The binder covers a mostly helical surface of TerB, a tellurite resistance protein from Palleronia. Nonpolar side chains lie along these helices, with charged and polar groups around them and in the neighboring loops.

Target sequence: MRREIFAEAQPAPQPQRGGAPVGRMHELPEMELAAIVFLRAWCGDAGERQMIRRDLHSVLNPRDALLAEQRFATLIRLVLAQARSPIMHHHLDCACYGGHESAFAQMIAATAGRDRDEALLFAATLVVGPAAHEAVLQAEDLAPAFLALARAGRAEPVPQGATRH

Starting design, an 84-residue minibinder: RELTLRELLDYIAIALLEYRQKRRGGRFTIEEGDAEEYYRKIKKARSEEEDDRIALIFIFRVFRDFLREFFPDEFFEAAVEAAQ

Structure prediction before any mutation:
């Protein structure tokens, strides 16, 4: 479902270095797709932020979903507050993604793959100094949630009540 | 036209994306101690410029051959100046 809406999304915003389109959302691995969608939703309105909560609850028990939501909020606040440059993101329904969005997603994917040094590489492109190490540690805490989101996406087309909506 | 360190780091974010997309699940080879050296130096950084230079050197060491593939003329010249 969500991949199909990206195929018809509006044109990307006027390119900036970190916002210039570098790929298409529907080509992303599920974990990177989920990370970018969550980044966009966090920066959006209250309804878009609620999507983060709904997605987490669709794949985690209520306690773990609440913890994951809090951990994501902590991570994204750190990244936005410590960014070297304003984090450029596309609109939630845009079919393209930019370099900043990709670096954020690849940082999370690297921690899920247990590659802390690769995660640091991507974190260092986004945030200043010591914040890069802290961002990696916080992303590691989120890895189970993003693994669950990725598994649910690969389990389409048949899950009832278990997938993102 | 001369790139600032911030502009170069932003171009590196683009290059990292392109590398991952082309290699789908590929991994960087990060030499033992490169991450530790980054942390050691960044704790002593005294300015945003020094912070950016330390980050650039770390990323450039890991990523140099890939960066030349995507931005050889513009990126390489600026990166060499910054890594000095």

All structures and outcomes here come from computation, and none has been tested experimentally. Each mutant is built on and compared with the working design, the best so far. Target residues are identified as such, and all others belong to the binder.

## Mutant 1

How does E18M + D51E + V62F fare?

Prediction: It scores far below the starting design and has no reliable pose. In helix 3, Asp51 had formed a salt bridge with target Arg84 and a hydrogen bond to the backbone of target Gly129, while Val62 touched target Leu121. Longer or bulkier side chains may fit poorly here. Glu18 had only grazed the target.

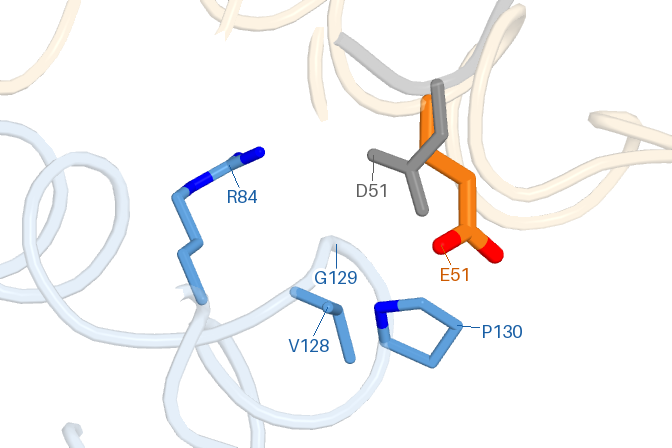
D51E near target Arg84 and Gly129, with the old side chain gray, the new one orange and target residues blue. The close-ups each come from a single predicted structure, whose polar contacts are dashed; the text counts only contacts that most of the models share.

## Mutant 2

What follows from E7A + Y38L?

Prediction: Affinity is expected to fall sharply, and the binder's placement becomes uncertain. Glu7 had no consistent contact, but Tyr38 in helix 2 lay against target Leu120. Leucine may be unable to replace the ring's broad surface.

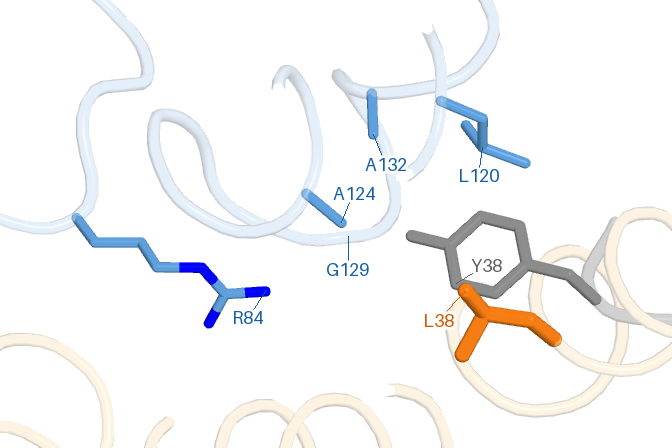
Y38L beside target Leu120 and Ala124.

## Mutant 3

What does Y11E + I14H + D52Q do?

Prediction: Predicted affinity rises, and this becomes the working design. In helix 1, Tyr11 and Ile14 had simply rested against target Arg17. Glu11 adds a salt bridge to it, and His14 hydrogen-bonds to its backbone. Gln52 gives up the aspartate's salt bridge with target Arg84. Polar partners for target Arg17 plausibly outweigh that loss, though no replacement is tested alone.

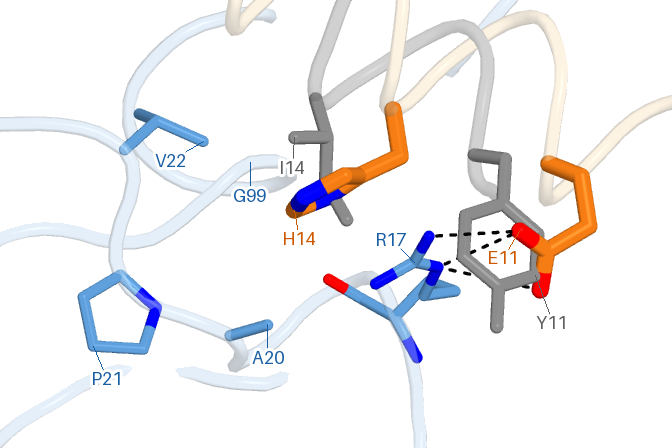
I14H and Y11E near target Arg17 and Ala20.

## Mutant 4

Does F63L matter?

Prediction: The mutant scores above the working design and replaces it. Neither side chain at this helix 3 position makes a lasting target contact, so contacts do not explain the gain. Packing within the binder might.

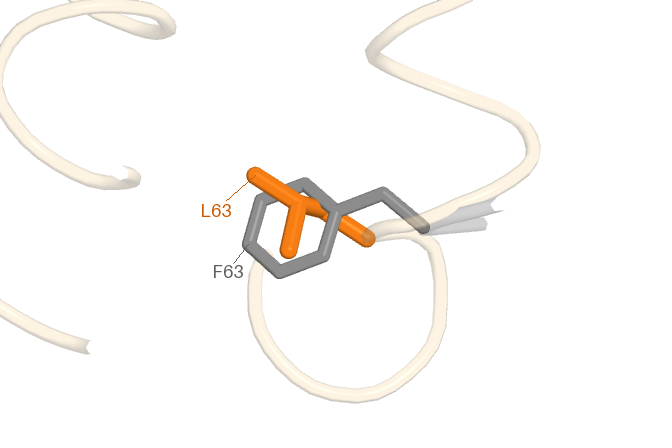
F63L, with no target residue close enough to be drawn.

## Mutant 5

How does helix 1 respond to R6E + L9N?

Prediction: The pair is expected to reduce affinity greatly, and no dependable pose emerges. Leu9 had pressed against target Arg84, which Arg6 only brushed. Polar asparagine may be a poor partner for the hydrocarbon part of the target's arginine.

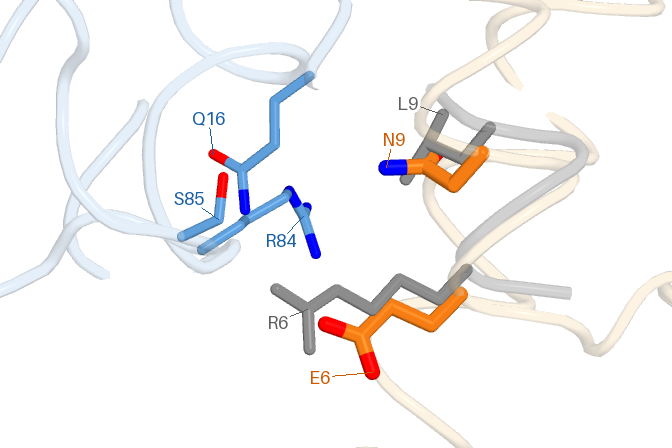
L9N and R6E near target Arg84 and Ser85.

## Mutant 6

What happens with D10L + Y38M?

Prediction: It scores far below the working design, without a trustworthy pose. Asp10 had no regular partner, whereas Tyr38 covered target Leu120 and Ala124. A second nonaromatic substitute suggests that the ring matters, although both came with another replacement.

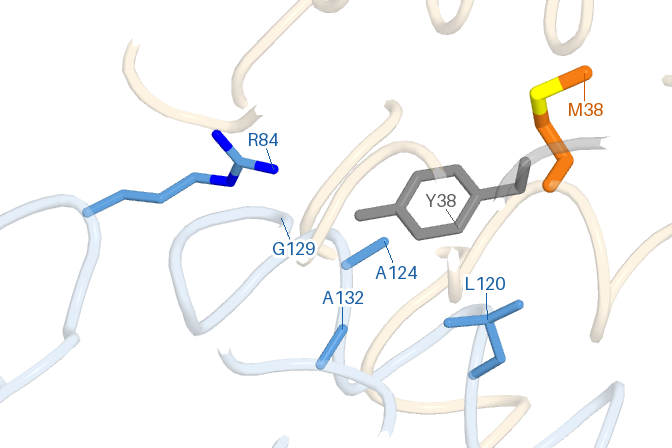
Y38M laid onto the earlier design's pose, near target Leu120 and Ala124.

## Mutant 7

What is the effect of Q21L + I42L?

Prediction: Predicted affinity falls steeply, and the pose is unresolved. Gln21 in helix 1 had hydrogen-bonded to target Tyr97, which a leucine side chain cannot do. Ile42 in helix 2 had fitted against target Gly129 and Pro130, where different branching could also be costly.

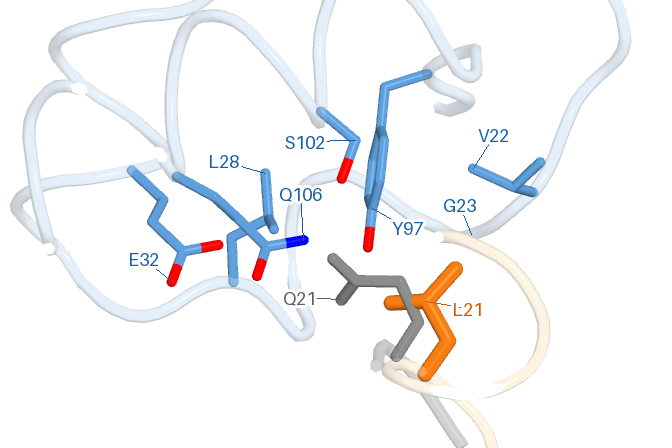
Q21L near target Tyr97 and Val22.

## Mutant 8

And A13K + Q21L?

Prediction: This mutant lands far below the working design, with no credible pose. Leucine again removes the amide that bonded to target Tyr97. Lysine also puts a long, charged chain where little Ala13 met target Thr125, so crowding may contribute.

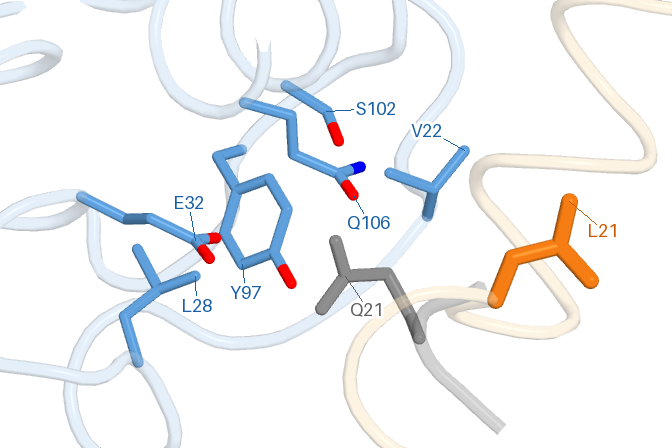
Q21L laid onto the earlier design's pose, near target Tyr97.

## Mutant 9

How does helix 3 take E48R + D51Q + A55N?

Prediction: A large loss of affinity is expected, and the binder has no settled position. Glu48 and Ala55 had made little or no contact. Neutral glutamine cannot keep Asp51's salt bridge with target Arg84, a plausible cause.

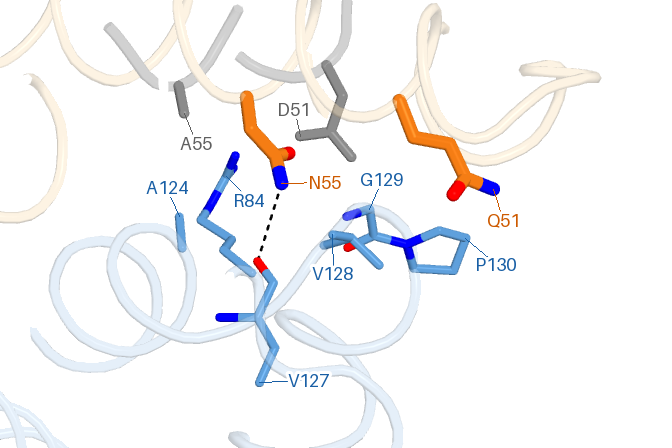
D51Q and A55N near target Arg84 and Gly129.

## Mutant 10

What comes of L16T + Y39N?

Prediction: Predicted affinity falls a long way. Leu16 in helix 1 had packed against target Leu121 and Phe122, contacts that threonine loses. In helix 2, Asn39 still reaches target His133 but loses the tyrosine's contact with target Leu120. Both smaller, polar residues probably leave nonpolar surface poorly covered.

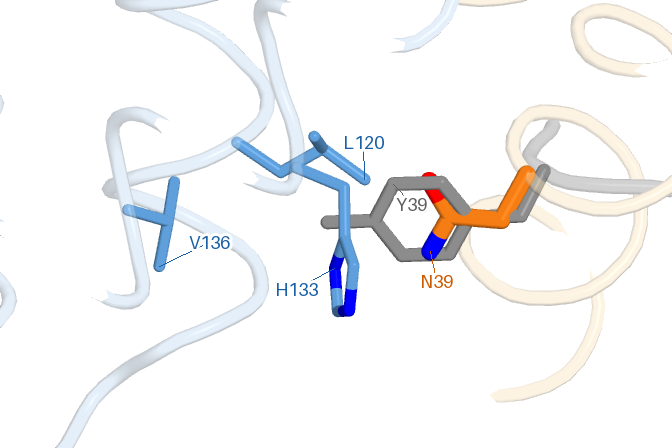
Y39N near target Leu120 and His133.

## Mutant 11

Where does R1V + Y39F stand?

Prediction: It scores far below the working design. Position 1 stays off the interface, and Phe39 touches target Leu120 and His133 as tyrosine did. Nearby, Tyr38 loses target Ala124 and Ile42 loses target Pro130. The hydroxyl may help seat helix 2, but the contacts do not clearly explain so large a drop.

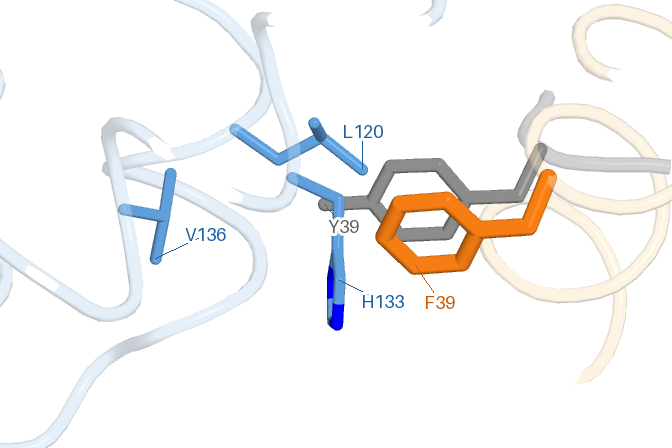
Y39F beside target Leu120 and His133.

## Mutant 12

What about Q21A + A55N + I57V?

Prediction: The combination is expected to reduce affinity strongly. Ala21 loses the hydrogen bond to target Tyr97 and hardly reaches it. Asn55 gains a hydrogen bond to target Arg84, and position 57 remains out of contact. A new bond thus does not guarantee a better design.

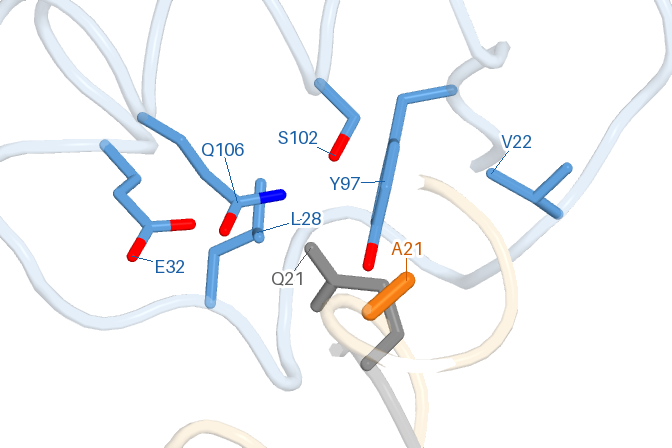
Q21A near target Val22 and Tyr97.

## Mutant 13

How does A13S + A35V compare?

Prediction: It is expected to enhance affinity and becomes the working design. Ser13 keeps the contact with target Thr125, and Val35 in helix 2 keeps that with target Asp117. Loop residue Ile30 now also reaches target Leu121. These modest increases in size may make the fit snugger.

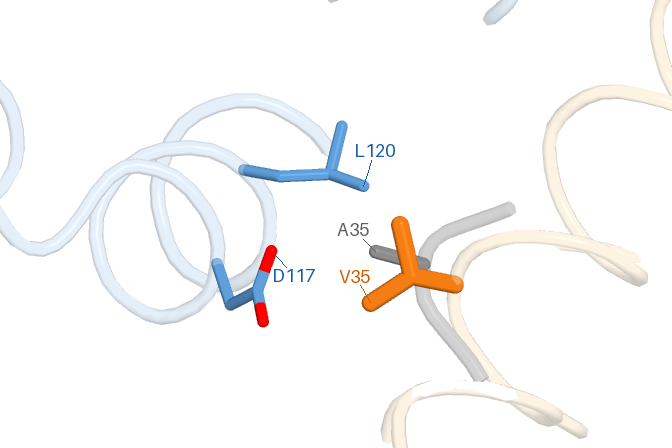
A35V beside target Asp117 and Leu120.

## Mutant 14

What does R24L + V35K bring?

Prediction: Predicted affinity falls sharply. Lys35 adds a salt bridge to target Asp117, but Leu24 loses the arginine's loop contact with target Pro29. The binder shifts, and Leu17 parts from target Gly99, Ala103 and Phe122. That lost packing probably outweighs the new charge pairing.

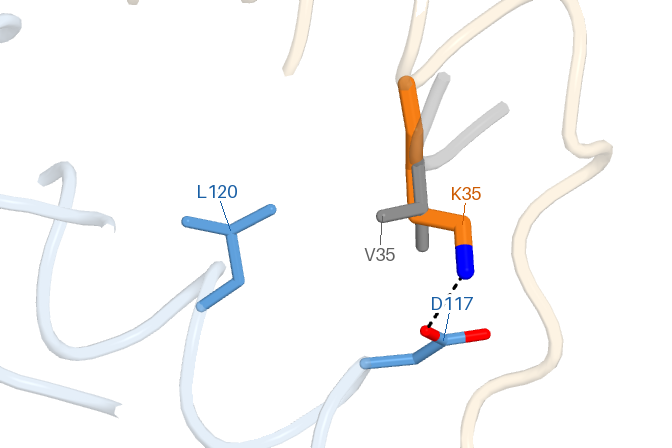
V35K beside target Asp117 and Leu120.

## Mutant 15

What results from Y39F + A55N?

Prediction: The mutant scores far below the working design and cannot be placed with confidence. Tyr39 in the working design now hydrogen-bonds to target His133, which requires the hydroxyl that phenylalanine lacks. Asn55, replacing an alanine at the margin of contact, also appeared in earlier losses, so either could be responsible.

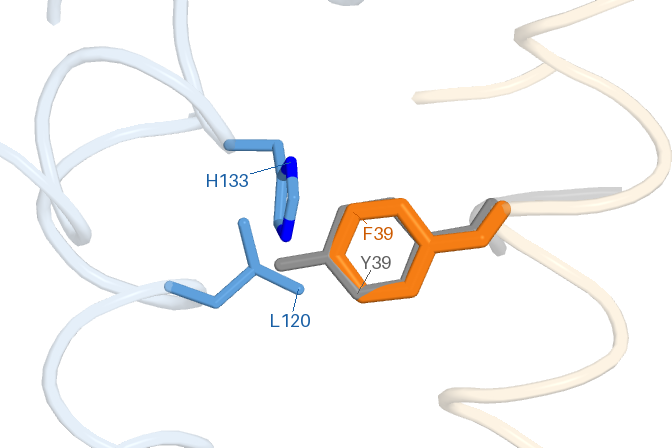
Y39F near target His133 and Leu120.

## Mutant 16

How does R20M + I59K turn out?

Prediction: Expected affinity falls heavily, with no convincing pose. Arg20 in helix 1 had a salt bridge with target Glu118 and a hydrogen bond to target Gln106, neither of which methionine is suited to replace. Lysine brings charge to where Ile59 in helix 3 met target Leu121 and Thr125, probably a second mismatch.

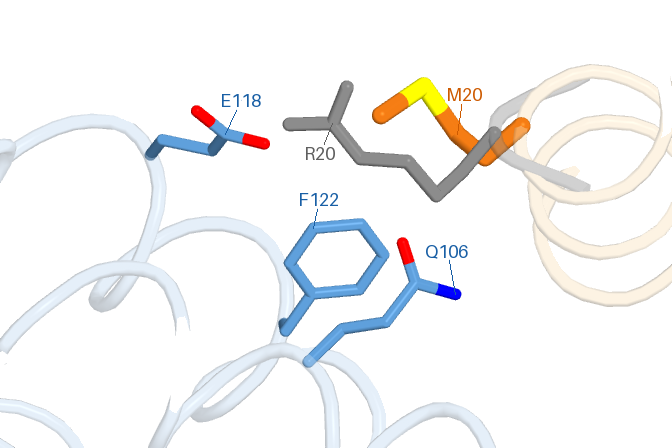
R20M near target Gln106, Glu118 and Phe122.

## Mutant 17

What happens with I12V + E48R + D51Q?

Prediction: It scores far below the working design. Gln51 touches target Gly129 but loses both the hydrogen bond to it and the salt bridge with target Arg84. Arg48 gains a bond to the backbone of target Ala83, and Asp10 pairs with target Arg84, apparently without compensating. Position 12 has no stable contact before or after.

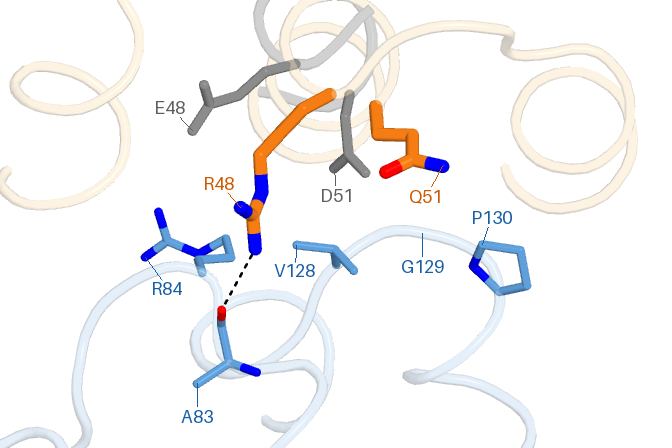
D51Q and E48R near target Ala83, Arg84 and Gly129.

## Mutant 18

What does Q21A + E48R + D51Q give?

Prediction: Again, predicted affinity falls greatly. Ala21 still touches target Val22 but loses the hydrogen bond that Gln21 makes to target Glu27 in the working design. Arg48 again bonds to target Ala83, while Gln51 lacks the aspartate's polar links. Position 51 is the likely problem, though D51Q is never separated from E48R.

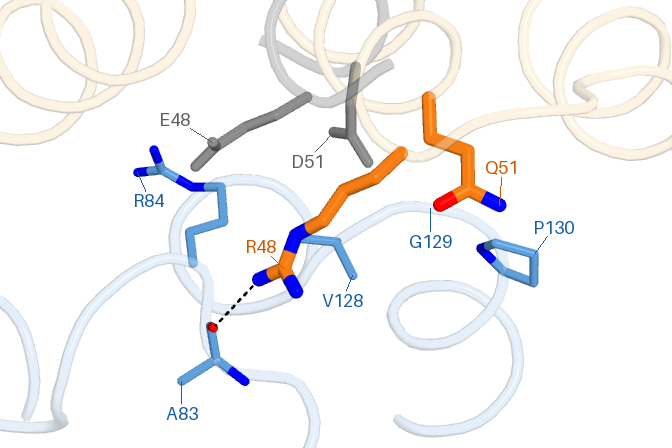
D51Q and E48R near target Arg84, Gly129 and Pro130.

## What the target wants

The best design is mutant 13, which carries Y11E + A13S + I14H + A35V + D52Q + F63L. It scores far above the start, and its interface is predicted with confidence.

Final sequence: RELTLRELLDEISHALLEYRQKRRGGRFTIEEGDVEEYYRKIKKARSEEEDQRIALIFIFRVLRDFLREFFPDEFFEAAVEAAQ

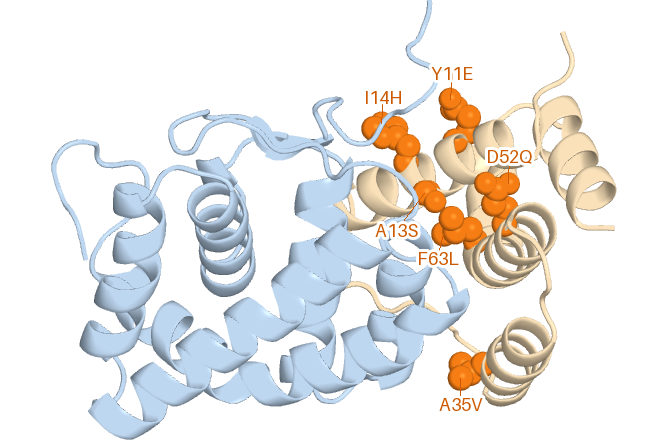
The final complex, with the target pale blue, the binder pale orange and side chains that differ from the start as orange spheres.

The predictions favor a nonpolar center, with Leu16, Leu17, Phe28, Ile30, Phe58, Ile59 and Val62 covering the patch around target Leu120, Leu121 and Phe122. Beside it, they favor tyrosines at 38 and 39 and compact side chains at 13 and 35.

Around that center, they favor matched polar groups: Glu11 and His14 for target Arg17, Arg20 for target Gln106 and Glu118, an amide at 21, and Asp51 for target Arg84 and Gly129. Leu63 is preferred to phenylalanine despite lying off the interface.

They disfavor lysine at 13, 35 or 59, small polar residues at 9 or 16, and lengthening or neutralizing Asp51, as well as trading established packing for a new salt bridge. Most of these preferences are inferred from replacements made together, so each is tentative.